Client: The target is a Bacillus protein containing a regulator of ribonuclease activity B domain: MKFPKDEDGQVLNMLYKQVIDFNKKHIMDFFIAIPDQGNGEKIISRLQEQGLNCELDYNEEFENCNCTCSKEMYLAYEDIVEMSILSEEFGGYTDGWGHLSKNEFVYDNMLN

The starting antibody Fv is: VH: QITLKESGPTLVKPTQTLTLTCTFSGFSLNKPSDGVSWIRQPPGKALEWLASIFTKGYKFYNPSLKSRLTVTKDTSKNQVVLTMTNMDPVDTATYYCAREHQRIFAYWGQGTLVTVSS VL: DIQMTQSPSSLSTSVGDRVTITCRASQDISNMLAWYQQKPGKAPKLLIYDATKLRSGVASRFSGSGSGTDFTFTISSLQPEDVATYFCQQGVRRPLTFGQGTKLEIK

Co-folded model of the target and the binder:
């Protein structure tokens, strides 16, 4: 399997080298930072339409929020990148993603 | 009001394992976006981020130190614990815990100086 | 890793003077930059986040500007209580990294 050379592709390549089964679904968590607190409900609504379970955390002091979303899904580069694209439509950015299975802790996109 | 406080030994010998506890109040690790981080500062030098832990159990480690670091939490006690193995005199520093929000640190403990010497 | 380089490393100036400190990132960090003040024996205090946003309760004489790789921190009129070391910090990628600091003193 070949992966792109960006951070998301490098994490997927690392998971592939750890012999993670790409043919089965995994519970995926996505962390989205939203600098403008007014956009939080819009991105949650969009992500819930795609079947993600989302929680929105407001920070009153900084007037921004975090959106934390999860879904059981396949490990696919295009789906992970789509989360970044959706986040940017609302002025946010993907803070990271992670995967937790009963037998493995897997990494967010910030691992090197 | 949000407060954090570091506790643990102030003197350790080379090769020993350091264990530090951060006890905090005024917030809890009960929302997925809540995090606590460990940051150290050698005397007269720059701050160095060590590790972060978040409510869902995701952990992030400084790659240069990852083999030596473990961070855990006890949500019911509002505590986060840092363990650092194989201490060396170059690890002498003030160790802080801090609340992390979107990768910035608005609330810090007072810090604890840990000296590593024979 | 993203390296943060501050200039100058130390600065001595007079009460009432304008102070300018710069921070350069080794790669594009967008606006993901914070400025901290640290007095001797104390923890850092967050002053500015997202490069330009002043934290609530911080004096209006402090400001930040810049984006991408080049950032500036300004004290419009230096006060005696501003004697401290100032650090920048990037928040775009782990490891989270800090500048080496600028020590500010009064003549």
């Amino acid at each position: 399997m070949k992966f792109p050379k960006d951070e998301d592709g490098q994490v997927l390549n690392m998971l592939y080298k750890q012999v993670i089964d790409f043919n089965k679904k995994h519970i995926m968590d996505f962390f989205i930072a939203i600098p403008d607190q007014g956009n939080g409900e819009k991105i949650i609504s969009r992500l819930q339409e795609q079947g993600l379970n989302c929680e929105l955390d407001y920070n009153e002091e900084f007037e921004n929020c975090n959106c934390t979303c999860s879904k059981e899904m396949y490990l696919a580069y295009e789906d992970i990148v789509e989360m970044s694209i959706l986040s940017e439509e609302f002025g946010g950015y993907t803070d990271g993603w992670g995967h937790l299975s009963k037998n493995e802790f897997v990494y967010d996109n910030m691992l090197n | 009001q949000i407060t954090l406080k570091e506790s643990g030994p102030t003197l350790v010998k080379p090769t020993q394992t350091l264990t530090l506890t951060c006890t905090f109040s005024g917030f809890s690790l009960n929302k997925p976006s809540d995090g606590v981080s460990w940051i150290r500062q050698p005397p007269g030098k720059a701050l160095e981020w060590l590790a972060s832990i978040f409510t869902k159990g995701y952990k992030f480690y400084n790659p240069s130190l990852k083999s030596r670091l473990t961070v855990t939490k006890d949500t019911s006690k509002n505590q986060v614990v840092l363990t650092m193995t194989n201490m060396d005199p170059v690890d002498t520093a003030t160790y802080y815990c801090a609340r992390e929000h979107q990768r910035i640190f608005a609330y810090w403990g007072q810090g604890t100086l840990v000296t590593v010497s024979s | 890793d993203i390296q943060m380089t501050q200039s100058p490393s130390s600065l001595s100036t007079s009460v009432g003077d304008r102070v300018t400190i710069t921070c350069r990132a080794s790669q594009d960090i967008s606006n993901m930059l914070a400025w901290y003040q640290q007095k001797p024996g104390k923890a850092p205090k967050l002053l500015i986040y997202d490069a330009t946003k002043l934290r609530s309760g911080v004096a209006s004489r402090f400001s930040g500007s810049g984006s991408g790789t080049d950032f500036t921190f300004t004290i419009s009129s230096l006060q005696p209580e501003d004697v401290a070391t100032y650090f920048c910090q990037q928040g775009v990628r782990r490891p989270l990294t800090f500048g080496q600091g600028t020590k500010l003193e009064i003549k």

What is the site like?

Consultant: It spans strands and loops, with acidic D29, D57, E61 and D95, aromatic F31, F62 and Y93, and polar N64 and N66. Target residues have no prefix, while H: and L: mark the antibody's heavy and light chains, each numbered sequentially. All structures and binding outcomes here are computed, not measured.

Client: What does H:Q102Y do?

Consultant: H:Q102, in CDR-H3, rests against A33 and hydrogen-bonds to N64, N66 and the C65 backbone. Tyrosine is predicted to impair binding severely. No reliable bound structure emerges, but the ring is probably too bulky for a niche that suits an amide.

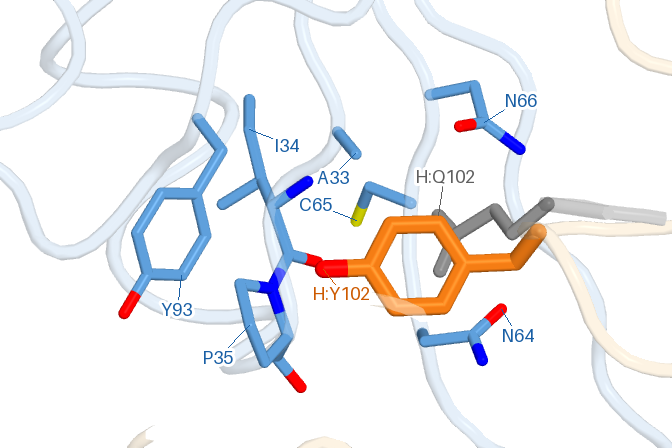
H:Q102Y near A33, N64, C65 and N66, with the old side chain gray, the new one orange and target residues blue. These views use one predicted model apiece and draw its polar contacts as dashes; a bond that most other predictions lack is treated as absent in the text.

Client: And H:S33Y?

Consultant: This CDR-H1 serine touches N66 and hydrogen-bonds to D57 through both side chain and backbone. Predicted affinity decreases. The candidate cannot be placed with confidence; a rigid ring may not fit here.

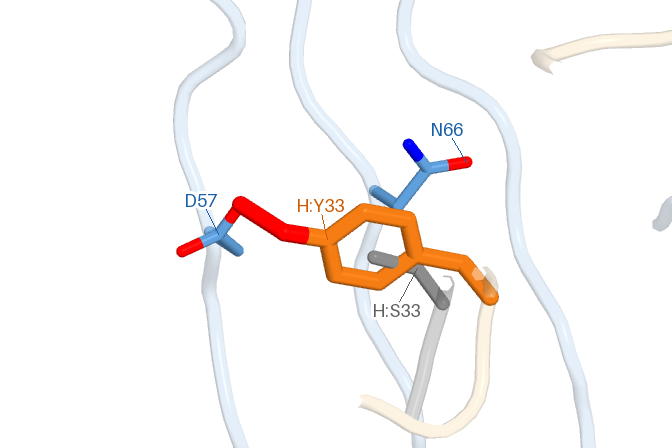
H:S33Y beside D57 and N66.

Client: What about H:I104Y?

Consultant: H:I104, in CDR-H3, lies against F62. The mutation is predicted to impair binding and leaves the bound arrangement uncertain. Other antibody side chains also surround F62, so room is probably limited.

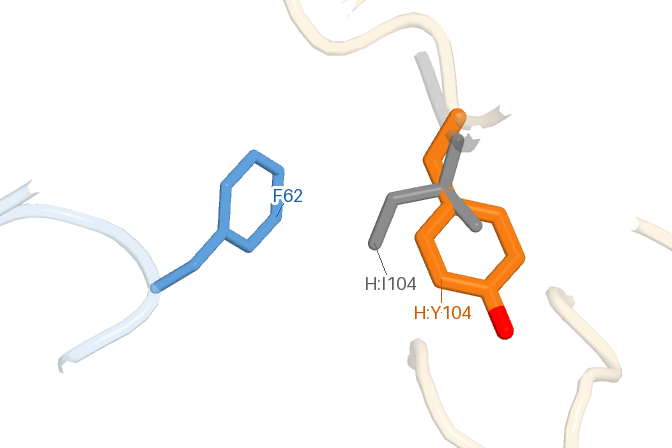
H:I104Y next to F62.

Client: How does H:K31R fare?

Consultant: H:K31, in CDR-H1, leans on D57. With arginine, predicted affinity decreases sharply, and no convincing complex forms. The positive charge is retained, so the contacts don't explain a loss this large.

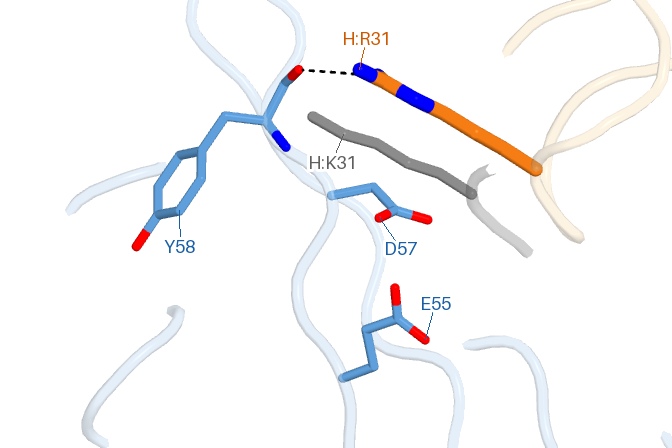
H:K31R with E55, D57 and Y58.

Client: What happens with H:G35R?

Consultant: This CDR-H1 glycine has no stable target contact. Arginine is predicted to improve binding, and the candidate becomes the running best. H:R35 forms a salt bridge with D95, plausibly the source of the gain. Elsewhere, H:K31 gains a salt bridge to D57, H:F54 meets F31 and H:K56 settles against D29, while H:S33 loses its packing and backbone hydrogen bond with D57.

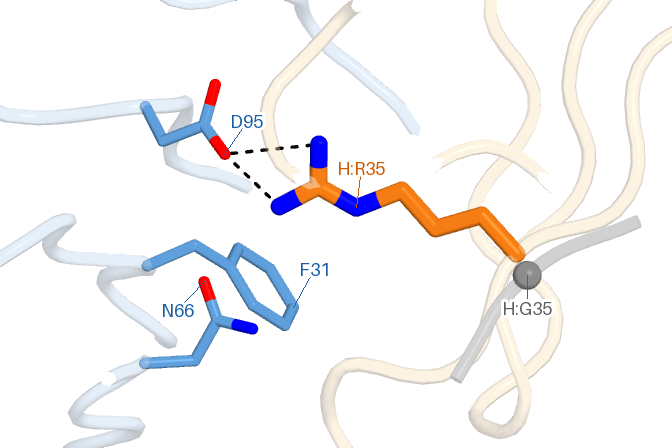
H:G35R with F31, N66 and D95.

Client: With that carried forward, what does H:Y107M do?

Consultant: H:Y107, in CDR-H3, touches E61 and hydrogen-bonds to it. Predicted affinity is essentially unchanged, so tyrosine stays. Methionine makes no lasting contact, suggesting that this link to E61 contributes little.

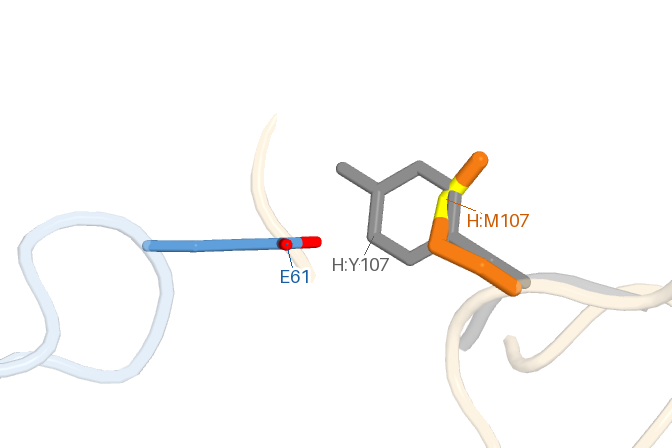
H:Y107M beside E61.

Client: And H:Y58R?

Consultant: H:Y58, in CDR-H2, hydrogen-bonds to D29 and nestles among F31, G98, H99, L100 and V106. The mutation is predicted to impair binding. The antibody shifts, and arginine instead reaches G96, Y107 and the D95 backbone, with a salt bridge to D108. H:K31, H:F60 and H:R103 each lose contact with something they held. The new charge pair apparently cannot replace the ring's fit.

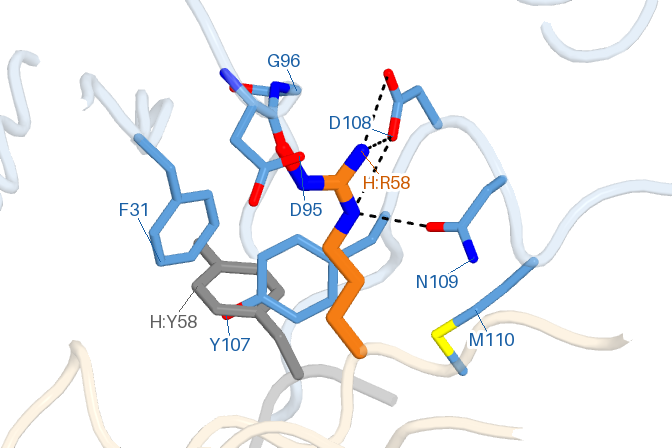
H:Y58R with F31, D95, G96, Y107 and D108.

Client: What about H:S33K?

Consultant: In the running best, H:S33 hydrogen-bonds to D57 and N66. Predicted affinity stays about level, and serine is kept. Lysine lies against both residues without those bonds. Its flexible chain can probably adapt where tyrosine's ring cannot.

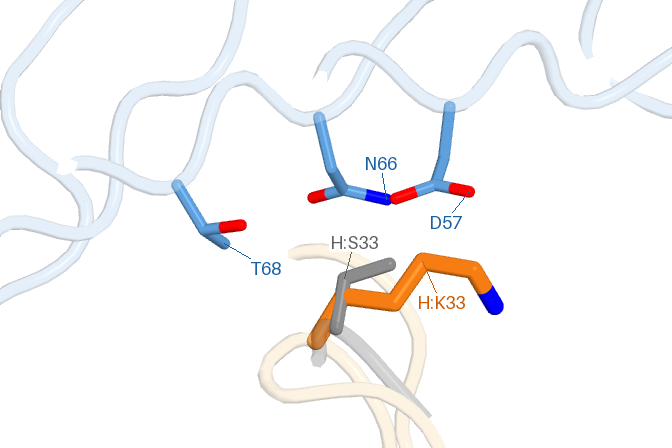
H:S33K near D57, N66 and T68.

Client: How does H:Q102G compare?

Consultant: The glutamine still touches A33 and bonds to N64, C65 and N66. Removing its side chain is predicted to impair binding. Glycine holds none of these contacts, and although H:P32 gains packing, the salt bridge from H:K31 to D57 disappears. Together with the tyrosine result, this suggests that the amide's size and hydrogen bonding both matter.

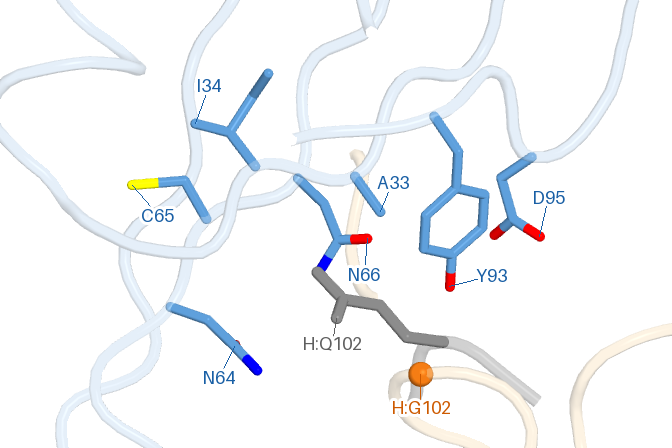
H:Q102G with A33, N64, C65 and N66.

Client: What does L:R93K do?

Consultant: L:R93, in CDR-L3, lies along E7 and forms a salt bridge with it. There is no appreciable change in predicted affinity, so the running best stands. Lysine preserves the bridge, and either positive side chain seems adequate.

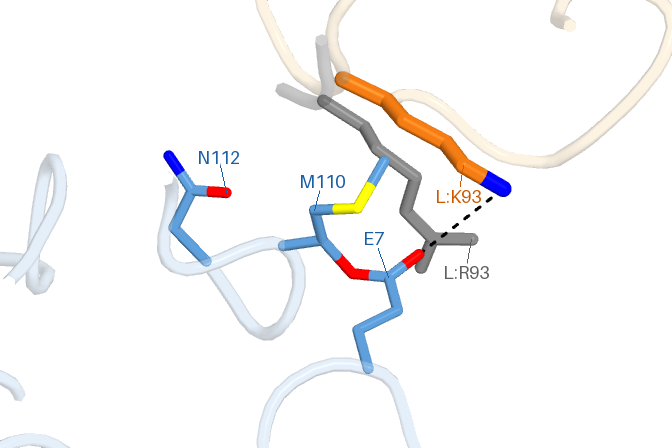
L:R93K near E7, M110 and N112.

Client: And H:R103Y?

Consultant: This CDR-H3 arginine packs against D95, pairs with its charge and hydrogen-bonds to its backbone. Predicted affinity decreases with tyrosine. It keeps the packing and backbone bond and hydrogen-bonds to the D95 and D108 side chains, but these neutral interactions probably fall short of the salt bridge.

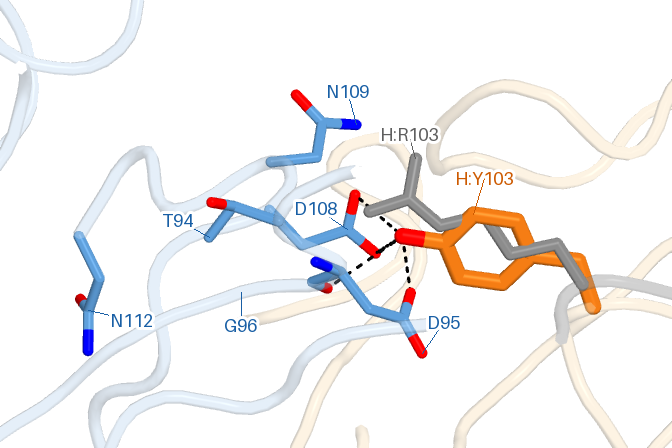
H:R103Y with D95, G96 and D108.

Client: What comes of L:R55N?

Consultant: L:R55, in CDR-L2, forms a salt bridge with E61. Asparagine is predicted to impair binding greatly. There is no trustworthy structure to inspect, but a short, neutral side chain would forfeit that bridge, which seems more important than the hydrogen bond from H:Y107 to the same glutamate.

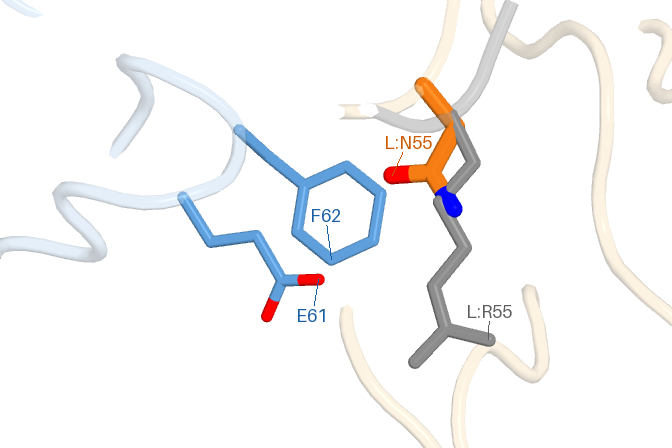
L:R55N beside E61 and F62.

Client: How about L:R94Q?

Consultant: L:R94, in CDR-L3, has no persistent contact with the target. Predicted affinity increases, making this candidate the running best. Glutamine has no stable partner either, and H:S33 loses its hydrogen bond to D57, so the contacts leave the gain unexplained.

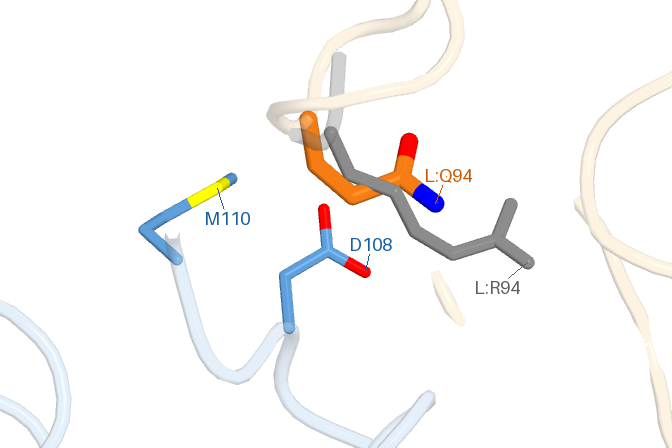
L:R94Q with D108 and M110.

Client: On that background, what does H:G57D do?

Consultant: H:G57, in CDR-H2, only grazes N103. Predicted affinity is much the same, and glycine remains. Aspartate just brushes V106, while CDR-H1 trades some contacts for others. The position probably lies too near the rim to matter much.

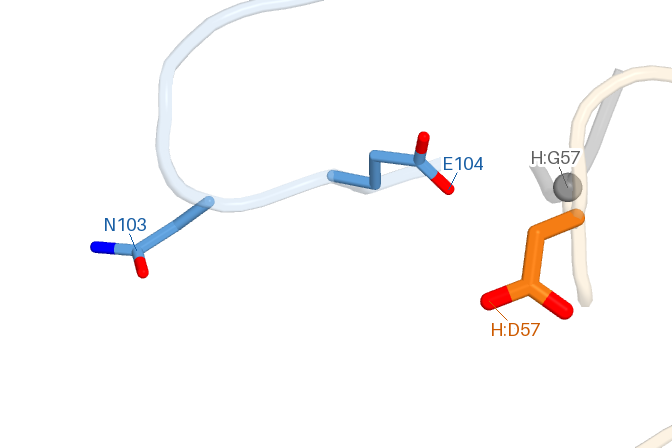
H:G57D near N103 and E104.

Client: And L:I29F?

Consultant: L:I29, in CDR-L1, makes marginal contact with L111. The mutation is predicted to leave binding about the same and is not kept. Phenylalanine does not engage the target, and there is presumably little to lose here.

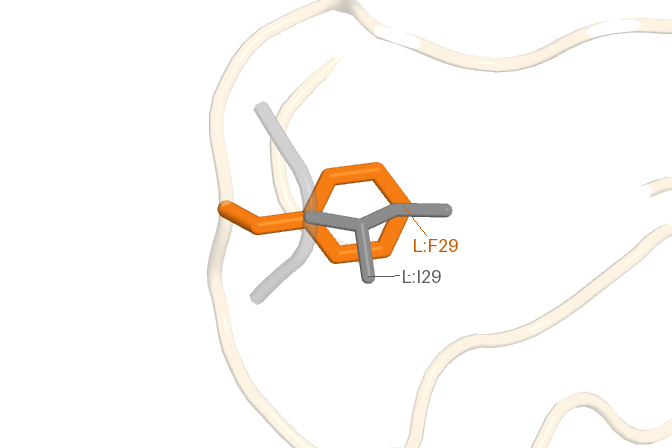
L:I29F, with no target residue close enough to be drawn.

Client: Which candidate is best overall?

Consultant: The one carrying H:G35R/L:R94Q: VH: QITLKESGPTLVKPTQTLTLTCTFSGFSLNKPSDRVSWIRQPPGKALEWLASIFTKGYKFYNPSLKSRLTVTKDTSKNQVVLTMTNMDPVDTATYYCAREHQRIFAYWGQGTLVTVSS VL: DIQMTQSPSSLSTSVGDRVTITCRASQDISNMLAWYQQKPGKAPKLLIYDATKLRSGVASRFSGSGSGTDFTFTISSLQPEDVATYFCQQGVRQPLTFGQGTKLEIK

Its predicted affinity is far above that of the start, and its modelled interface is moderately confident.

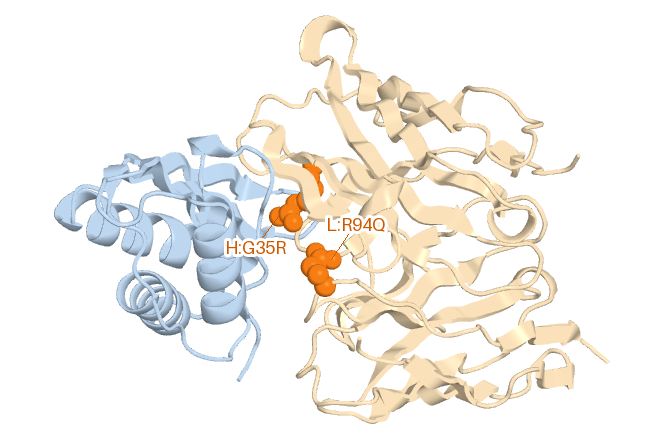
The whole final complex, with the target pale blue, the antibody pale orange and the side chains of H:R35 and L:Q94 as orange spheres.

Client: So what does this target want from a binder?

Consultant: The predictions favor positive charges placed against particular acidic residues: arginines at H:35 and H:103 for D95, arginine at L:55 for E61, and lysine at H:31 for D57. They also favor glutamine at H:102 for bonding to N64, C65 and N66, tyrosine at H:58 against D29 and F31, and a compact hydrophobic residue such as isoleucine at H:104 against F62. Glutamine is preferred over arginine at L:94, for unclear reasons. There is some latitude at H:57, H:107, L:29 and L:93, and H:33 accepts serine or lysine.

The predictions disfavor tyrosine at H:33, H:102 or H:104, stripping the H:102 side chain, and neutralizing H:103 or L:55. Nor do they reward arginine everywhere on this acidic surface: at H:31 and H:58, it is predicted to impair binding.